The starting design is a 70-residue helical minibinder set against a MobA/VirD2-like nuclease domain-containing protein from Pseudomonadota.

Target: MILKGSQRGGAKQLARHLLNTAENEHVHVHELRGFMADDLEAAFQEAYAVSRGTRARQFLFSLSMNPPLQENVPTHTFEMAIEAVEQKLGLDGQPRAVVFHEKEGRRHAHVVWSRIDT

Starting binder: DLKKMVEEFAKKIEEAAKKNDETFKKYADKLLDLLEEVLKKAEGGDEEARQMAELLASVFASMIAQKFSN

The predicted pose of the binder on its target:
Amino acid sequence: MILKGSQRGGAKQLARHLLNTAENEHVHVHELRGFMADDLEAAFQEAYAVSRGTRARQFLFSLSMNPPLQENVPTHTFEMAIEAVEQKLGLDGQPRAVVFHEKEGRRHAHVVWSRIDT
Amino acid sequence: DLKKMVEEFAKKIEEAAKKNDETFKKYADKLLDLLEEVLKKAEGGDEEARQMAELLASVFASMIAQKFSN
């Protein structure tokens, strides 16, 4: 999912979406890298505020990873996959957040990168 | 359909790559190239492309898990 600077409430909505627990689902904010804020909603609002000082049309990029073939993907494996995608897309060095959702022993990751410094 | 096809393709790559690291790296790179191209379309508002990008990223994570989790 890509947030545009014209979507004033988008950062708050994305953060609340990522923190929202469905029935029998556990949420863990794994990482906030490169943000001054120390919680997810504040970090995304920080990215929005910074985008207002630039001409970036899109300020956050969200990608979910839900590996279809395995139940117990270790954290390190998600980190390796995220790093490879990040390097391929030129998002290395951007602020990022990683949030895990777990249900019935299966985890998926939500990764959000700032896109302000392009 | 498309989701099932991508999953089956990734599984076959993972099985073959366990015997040949060069083949694994080649197909991993191709998957990332495809992800990048699909994401460009998703930025244009193509919802099908957005869903495909999340599928490709998910399959890529599964490939990494298969390669390195044993």

Binder helices 2 and 3 make most of the interface, covering a target strand (F61 to M65), the loop after it, and a helical face running from T77 to L89. Binder D33 and E43 form salt bridges with target K88 and R115. All structures and outcomes here come from modelling, and none has been checked at the bench. Each mutant is compared with the baseline, the best design up to that point.

## Mutant 1: positions 43 and 64

E43→M with I64→L is predicted to stabilize the complex. On helix 2, M43 gives up the salt bridge but lies against target F61, L89, L91 and R115, with a backbone hydrogen bond to R115. A flexible nonpolar chain plausibly suits this greasy patch better than a carboxylate. On helix 3, L64 keeps target M80 and A81 but loses T77. Both mutations enter the baseline, with their separate contributions unknown.

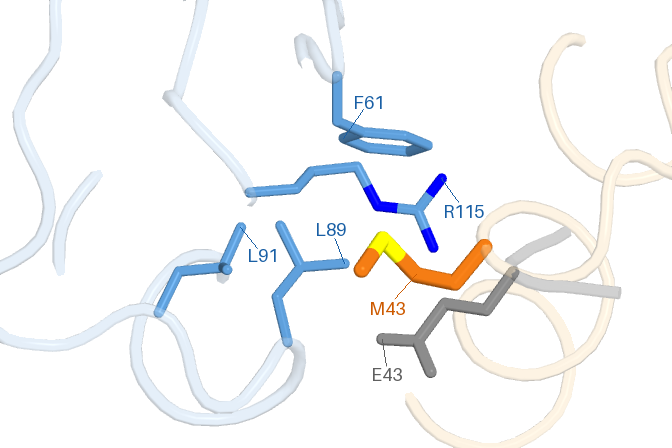
E43→M by target F61, L89, L91 and R115, with the old binder overlaid on the new pose (old side chain gray, new orange, target blue). These views use one predicted model apiece and draw its polar contacts as dashes; the text follows the consensus of the predictions, so the two can differ.

## Mutant 2: positions 57 and 64

A57→M and L64→I together are predicted to destabilize the complex. Binder A57 touches target M65, and methionine also reaches A81 and V85, while I64 regains T77. The added contacts don't account for the loss. Position 57 may be short of room, or the return to isoleucine may be costly.

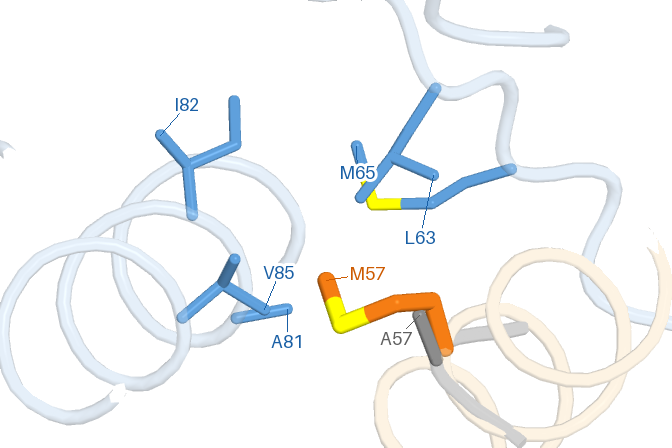
A57→M among target L63, M65, A81, I82 and V85.

## Mutant 3: positions 36, 43, 54 and 61

Strong destabilization is predicted for E36→A, M43→V, E54→S and A61→M. Binder A36 loses the salt bridge to target K88, V43 retains only R115, and S54 is too short to keep the hydrogen bonds to S64. Binder M61 extends from target P67 to M65, T77 and F78, which either fails to compensate or crowds the site.

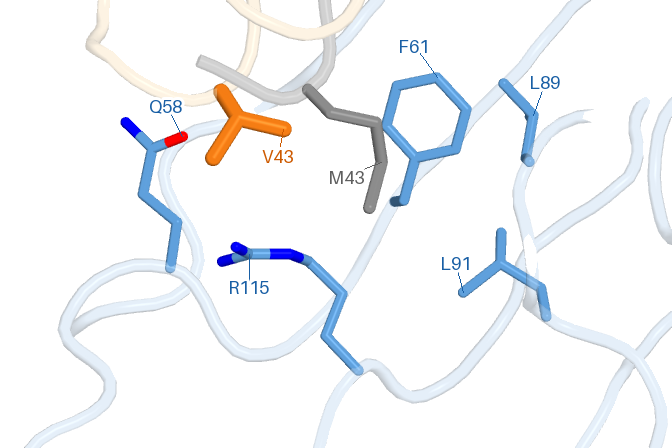
M43→V near target Q58, F61, L89, L91 and R115.

## Mutant 4: positions 57 and 65

Pairing A57→T with A65→I is predicted to destabilize the complex severely. Both helix 3 residues keep their partners and add to them, T57 reaching target V85 and I65 reaching T77. The contacts show no obvious fault, but β-branched residues favor helices less than alanine and put bulk close to the backbone.

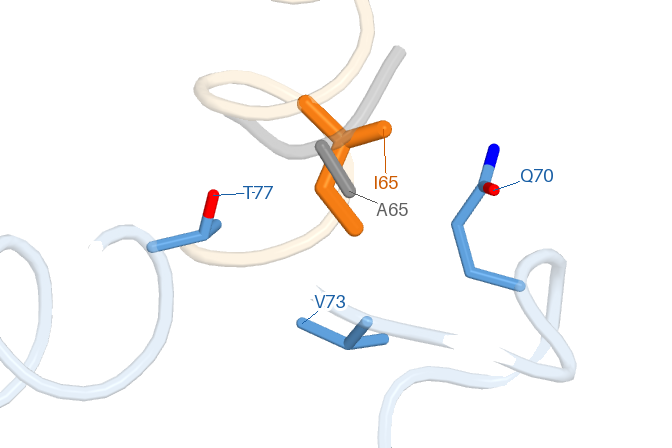
A65→I beside target Q70, V73 and T77.

## Mutant 5: positions 47 and 53

With E47→T and A53→L, the complex is predicted to be less stable. Binder position 47 has no lasting target contact either way. A53 only grazes target L63, whereas leucine rests on F61 and L63. Meanwhile, binder L39, A42 and M43 each lose a contact, so leucine may be displacing helix 2.

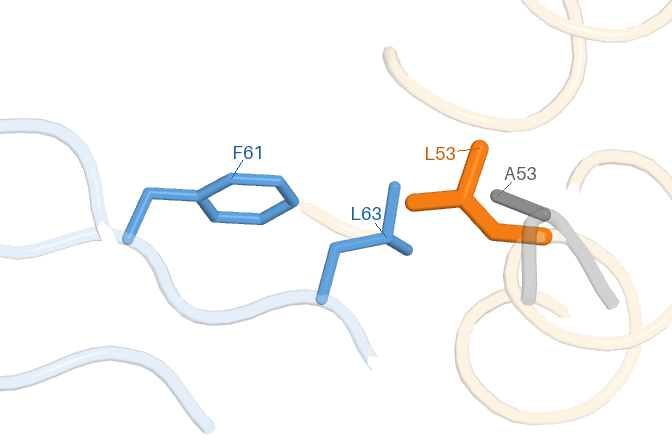
A53→L against target F61 and L63.

## Mutant 6: positions 36 and 43

E36→Q plus M43→V leaves predicted stability about the same, and the baseline stands. Binder Q36 still leans on target K88 without the salt bridge, and V43 keeps F61 and the backbone hydrogen bond to R115. Valine is tolerable here, so the large loss in mutant 3 probably involves its other mutations.

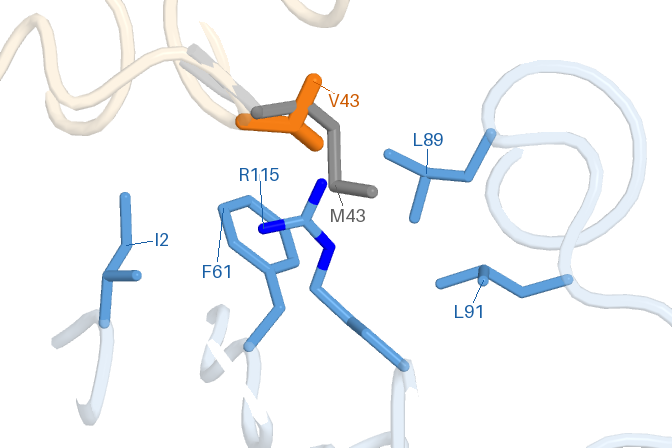
M43→V with target I2, F61, L89, L91 and R115.

## Mutant 7: positions 40 and 43

The combination of K40→E and M43→E is predicted to destabilize the complex. Binder position 40 stays clear of the target. E43 recovers its salt bridge to target R115 but loses the packing on F61, L89 and L91, and the binder shifts. The ion pair seems a poor trade for nonpolar contact, although the charge reversal at 40 could also matter.

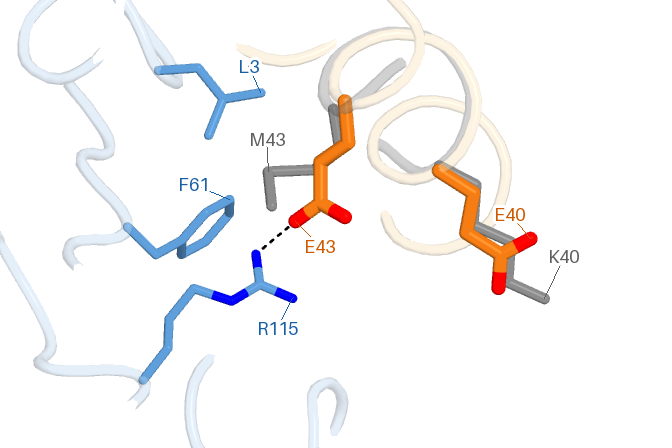
M43→E and K40→E with target L3, F61 and R115, the old binder overlaid on the new pose.

## Mutant 8: positions 50, 51, 54 and 64

R50→M, Q51→E, E54→I and L64→M bring a large predicted loss of stability. In the baseline, binder R50 hydrogen-bonds to the backbone of target S62, and E54 to the backbone and side chain of S64. Neither replacement can do that, which likely leaves polar groups on the strand without partners. Binder M64 also loses target A81, while position 51 remains out of contact.

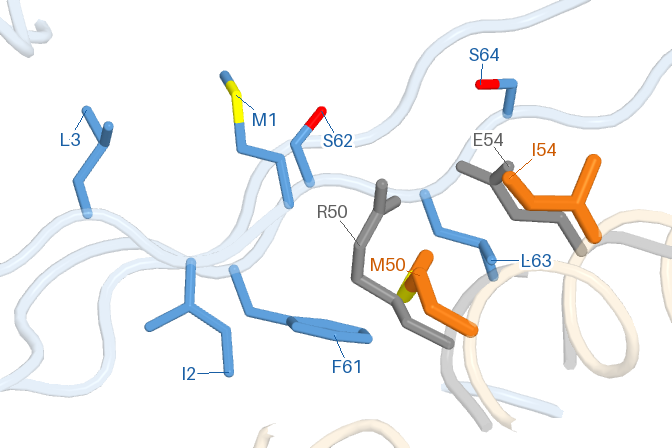
R50→M and E54→I along target F61, S62, L63 and S64.

## Mutant 9: positions 50, 54, 58 and 60

Little change in stability is predicted for R50→K, E54→Q, S58→F and F60→W. Binder K50 keeps the bond to target S62, and Q54 bonds to the N66 backbone, a role S58 gives up. F58 spreads over target M65 to P68, F78 and A81, while W60 swaps A81 for M80. The binder shifts, and its A57, A61 and L64 lose contacts, perhaps cancelling the gains. None of this is kept.

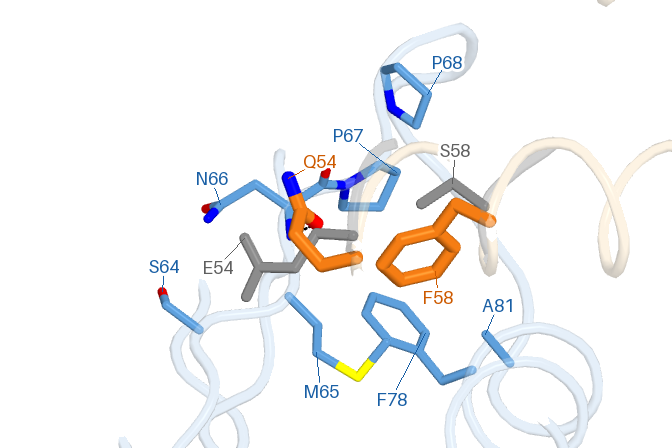
S58→F and E54→Q near target S64 to P68, F78 and A81, the old binder overlaid on the new pose.

## Mutant 10: positions 42 and 43

Introducing A42→S and M43→D is predicted to destabilize the complex. Binder S42 loses alanine's contact with target F61. D43 leaves the nonpolar patch, making just a backbone hydrogen bond to target Q58, and the binder moves. As in mutant 7, an acid seems ill suited to this spot.

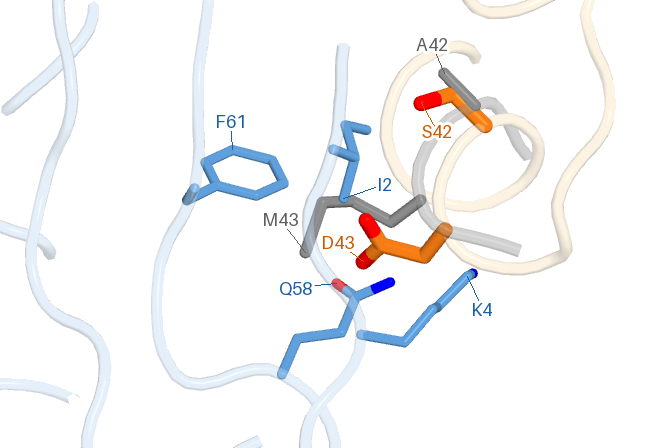
M43→D and A42→S with target I2, K4, Q58 and F61, the old binder overlaid on the new pose.

## Mutant 11: positions 42 and 64

A42→I with L64→F lowers the predicted stability of the complex. Neither larger residue finds a new partner: I42 still meets target F61, and F64 meets M80 and A81. Binder L32 gains contacts, but L39, R50 and E54 lose some, so the bulk may be nudging the helices off their seats.

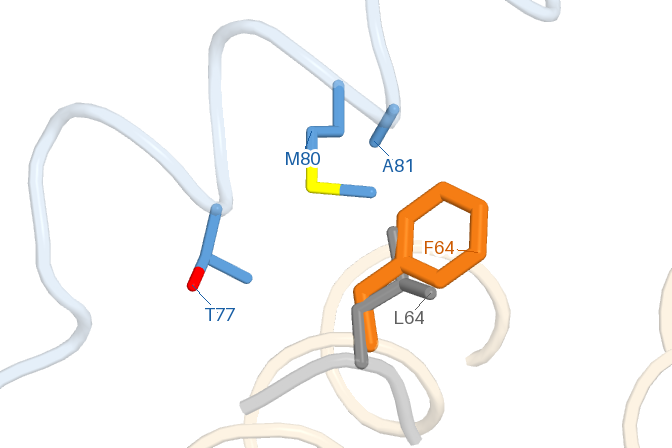
L64→F over target T77, M80 and A81.

## Mutant 12: positions 45 and 65

For G45→S and A65→R, the prediction is a destabilized complex. Binder loop position 45 only brushes target Q58 in either form, though glycine may ease the turn. R65 keeps target V73 and trades Q70 for P74 and a hydrogen bond to the N72 backbone. Binder A61 comes off target P67, hinting that alanine at 65 lets the helix sit closer.

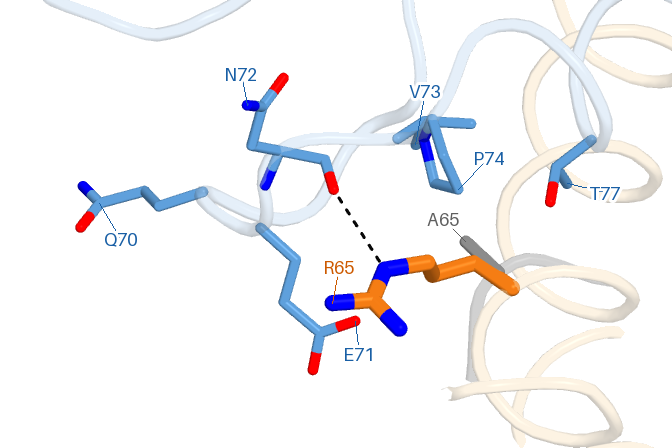
A65→R beside target Q70 to P74 and T77.

## Mutant 13: positions 39 and 61

L39→Y and A61→V are jointly predicted to stabilize the complex. Binder Y39 loses target V85 but keeps F61 and L89, and its hydroxyl can hydrogen-bond to R115. Where A61 touches only target P67, valine also meets M65, F78 and A81, apparently filling a small hydrophobic hollow. Either could drive the gain, and both join the baseline.

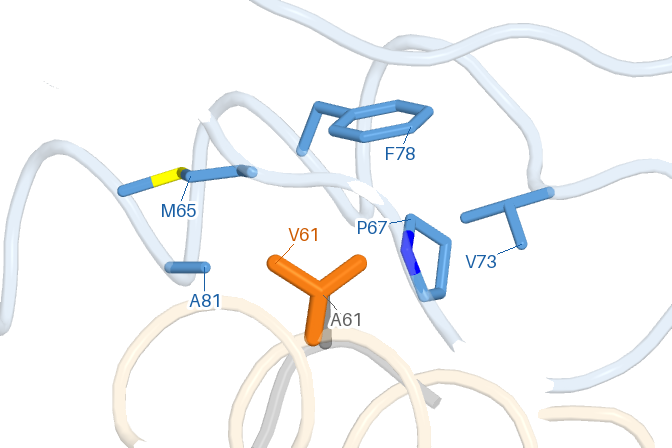
A61→V among target M65, P67, V73, F78 and A81.

## Mutant 14: positions 43, 54, 60 and 68

The set M43→Y, E54→L, F60→M and F68→M is predicted to destabilize the complex sharply. Binder Y43 gains a hydrogen bond to target R115 but leaves I2 and F61. L54 still packs against the strand without bonding to S64, a loss shared with mutants 3 and 8. M60 gives up target A84 and V85, keeping A81, while M68 stays on M80.

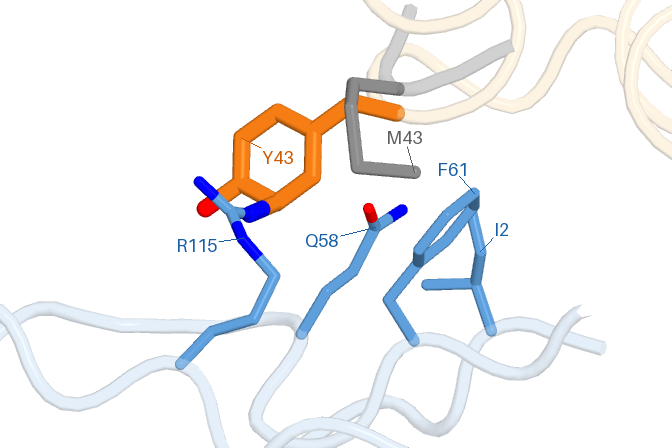
M43→Y near target I2, Q58, F61 and R115.

## Mutant 15: positions 46, 50, 54 and 62

D46→S, R50→Q, E54→D and S62→T have essentially no predicted effect on stability and are not kept. Binder S46 skims target I2. Q50 bonds to the target S62 backbone, where R50 in this baseline merely grazes M1. The shorter D54 loses target L63 and the S64 side-chain bond but preserves the backbone bond, which may be the more important one. T62 stays on target P68.

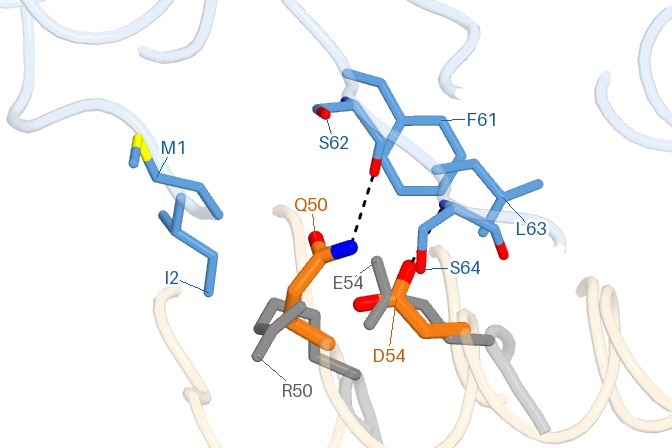
E54→D and R50→Q by target M1, I2 and F61 to S64.

## Mutant 16: positions 14, 54, 62 and 68

Stabilization of the complex is predicted for E14→I, E54→D, S62→T and F68→L, and all are carried forward. Binder D54 again holds the target S64 backbone, T62 adds E71 to P68, and L68 stays on M80. I14, on helix 1, makes no lasting target contact. The mutations at 54 and 62 also appear in the neutral mutant 15, so I14 or L68 may be helping, though the contacts don't show how.

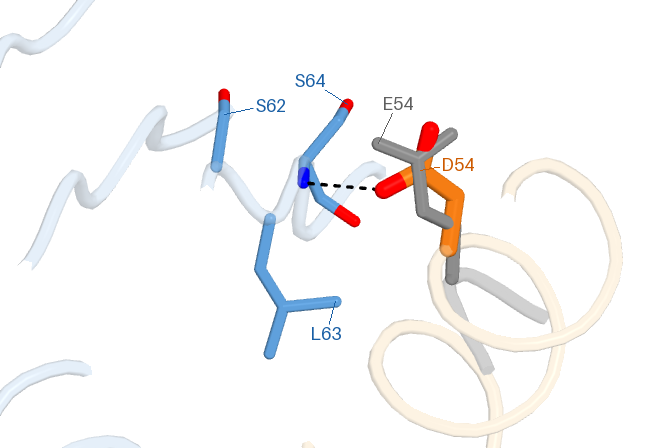
E54→D beside target S62, L63 and S64.

## Mutant 17: positions 32 and 35

L32→F with L35→Q is predicted to destabilize the complex heavily, and the binder can no longer be placed reliably. In the baseline, binder L32 covers target A84, V85 and K88, and L35 rests on V85. New contacts can't be read, but a bulky ring and a polar amide could disrupt this patch or the binder's own fold.

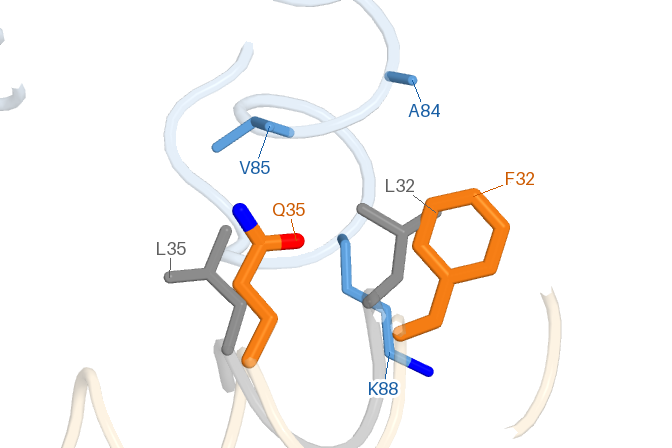
L32→F and L35→Q near target A84, V85 and K88, the mutant overlaid on the earlier pose.

## What this target wants

Mutant 16 is the best design overall, with a confidently modelled interface and far greater predicted complex stability than the start. It carries E14→I, L39→Y, E43→M, E54→D, A61→V, S62→T, I64→L and F68→L.

Final binder: DLKKMVEEFAKKIIEAAKKNDETFKKYADKLLDLLEEVYKKAMGGDEEARQMADLLASVFVTMLAQKLSN

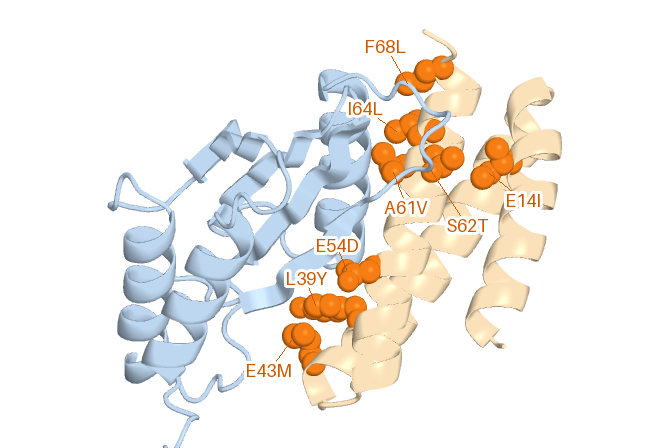
The final complex, with the target pale blue, the binder pale orange and side chains that differ from the start as orange spheres.

Since mutations always come in groups, preferences at single positions are inferences. On binder helix 2, the predictions favor leucines at 32 and 35 over target V85, tyrosine at 39 between F61, L89 and R115, and methionine or valine at 43. Acids at 33 and 36 pair with target K88, though glutamine at 36 appears acceptable.

On helix 3, they favor polar residues at 50 and 54 that can hydrogen-bond to the target backbone, with aspartate, glutamate or glutamine at 54. Farther along, they favor an aromatic at 60, valine at 61 against target M65, P67, F78 and A81, and leucines at 64 and 68 over M80.

The predictions argue against acids at binder position 43, against nonpolar or very short side chains at 54, and against replacing the alanines at 42, 53, 57 and 65 with anything larger. Extra bulk often adds contacts on this surface without improving predicted stability.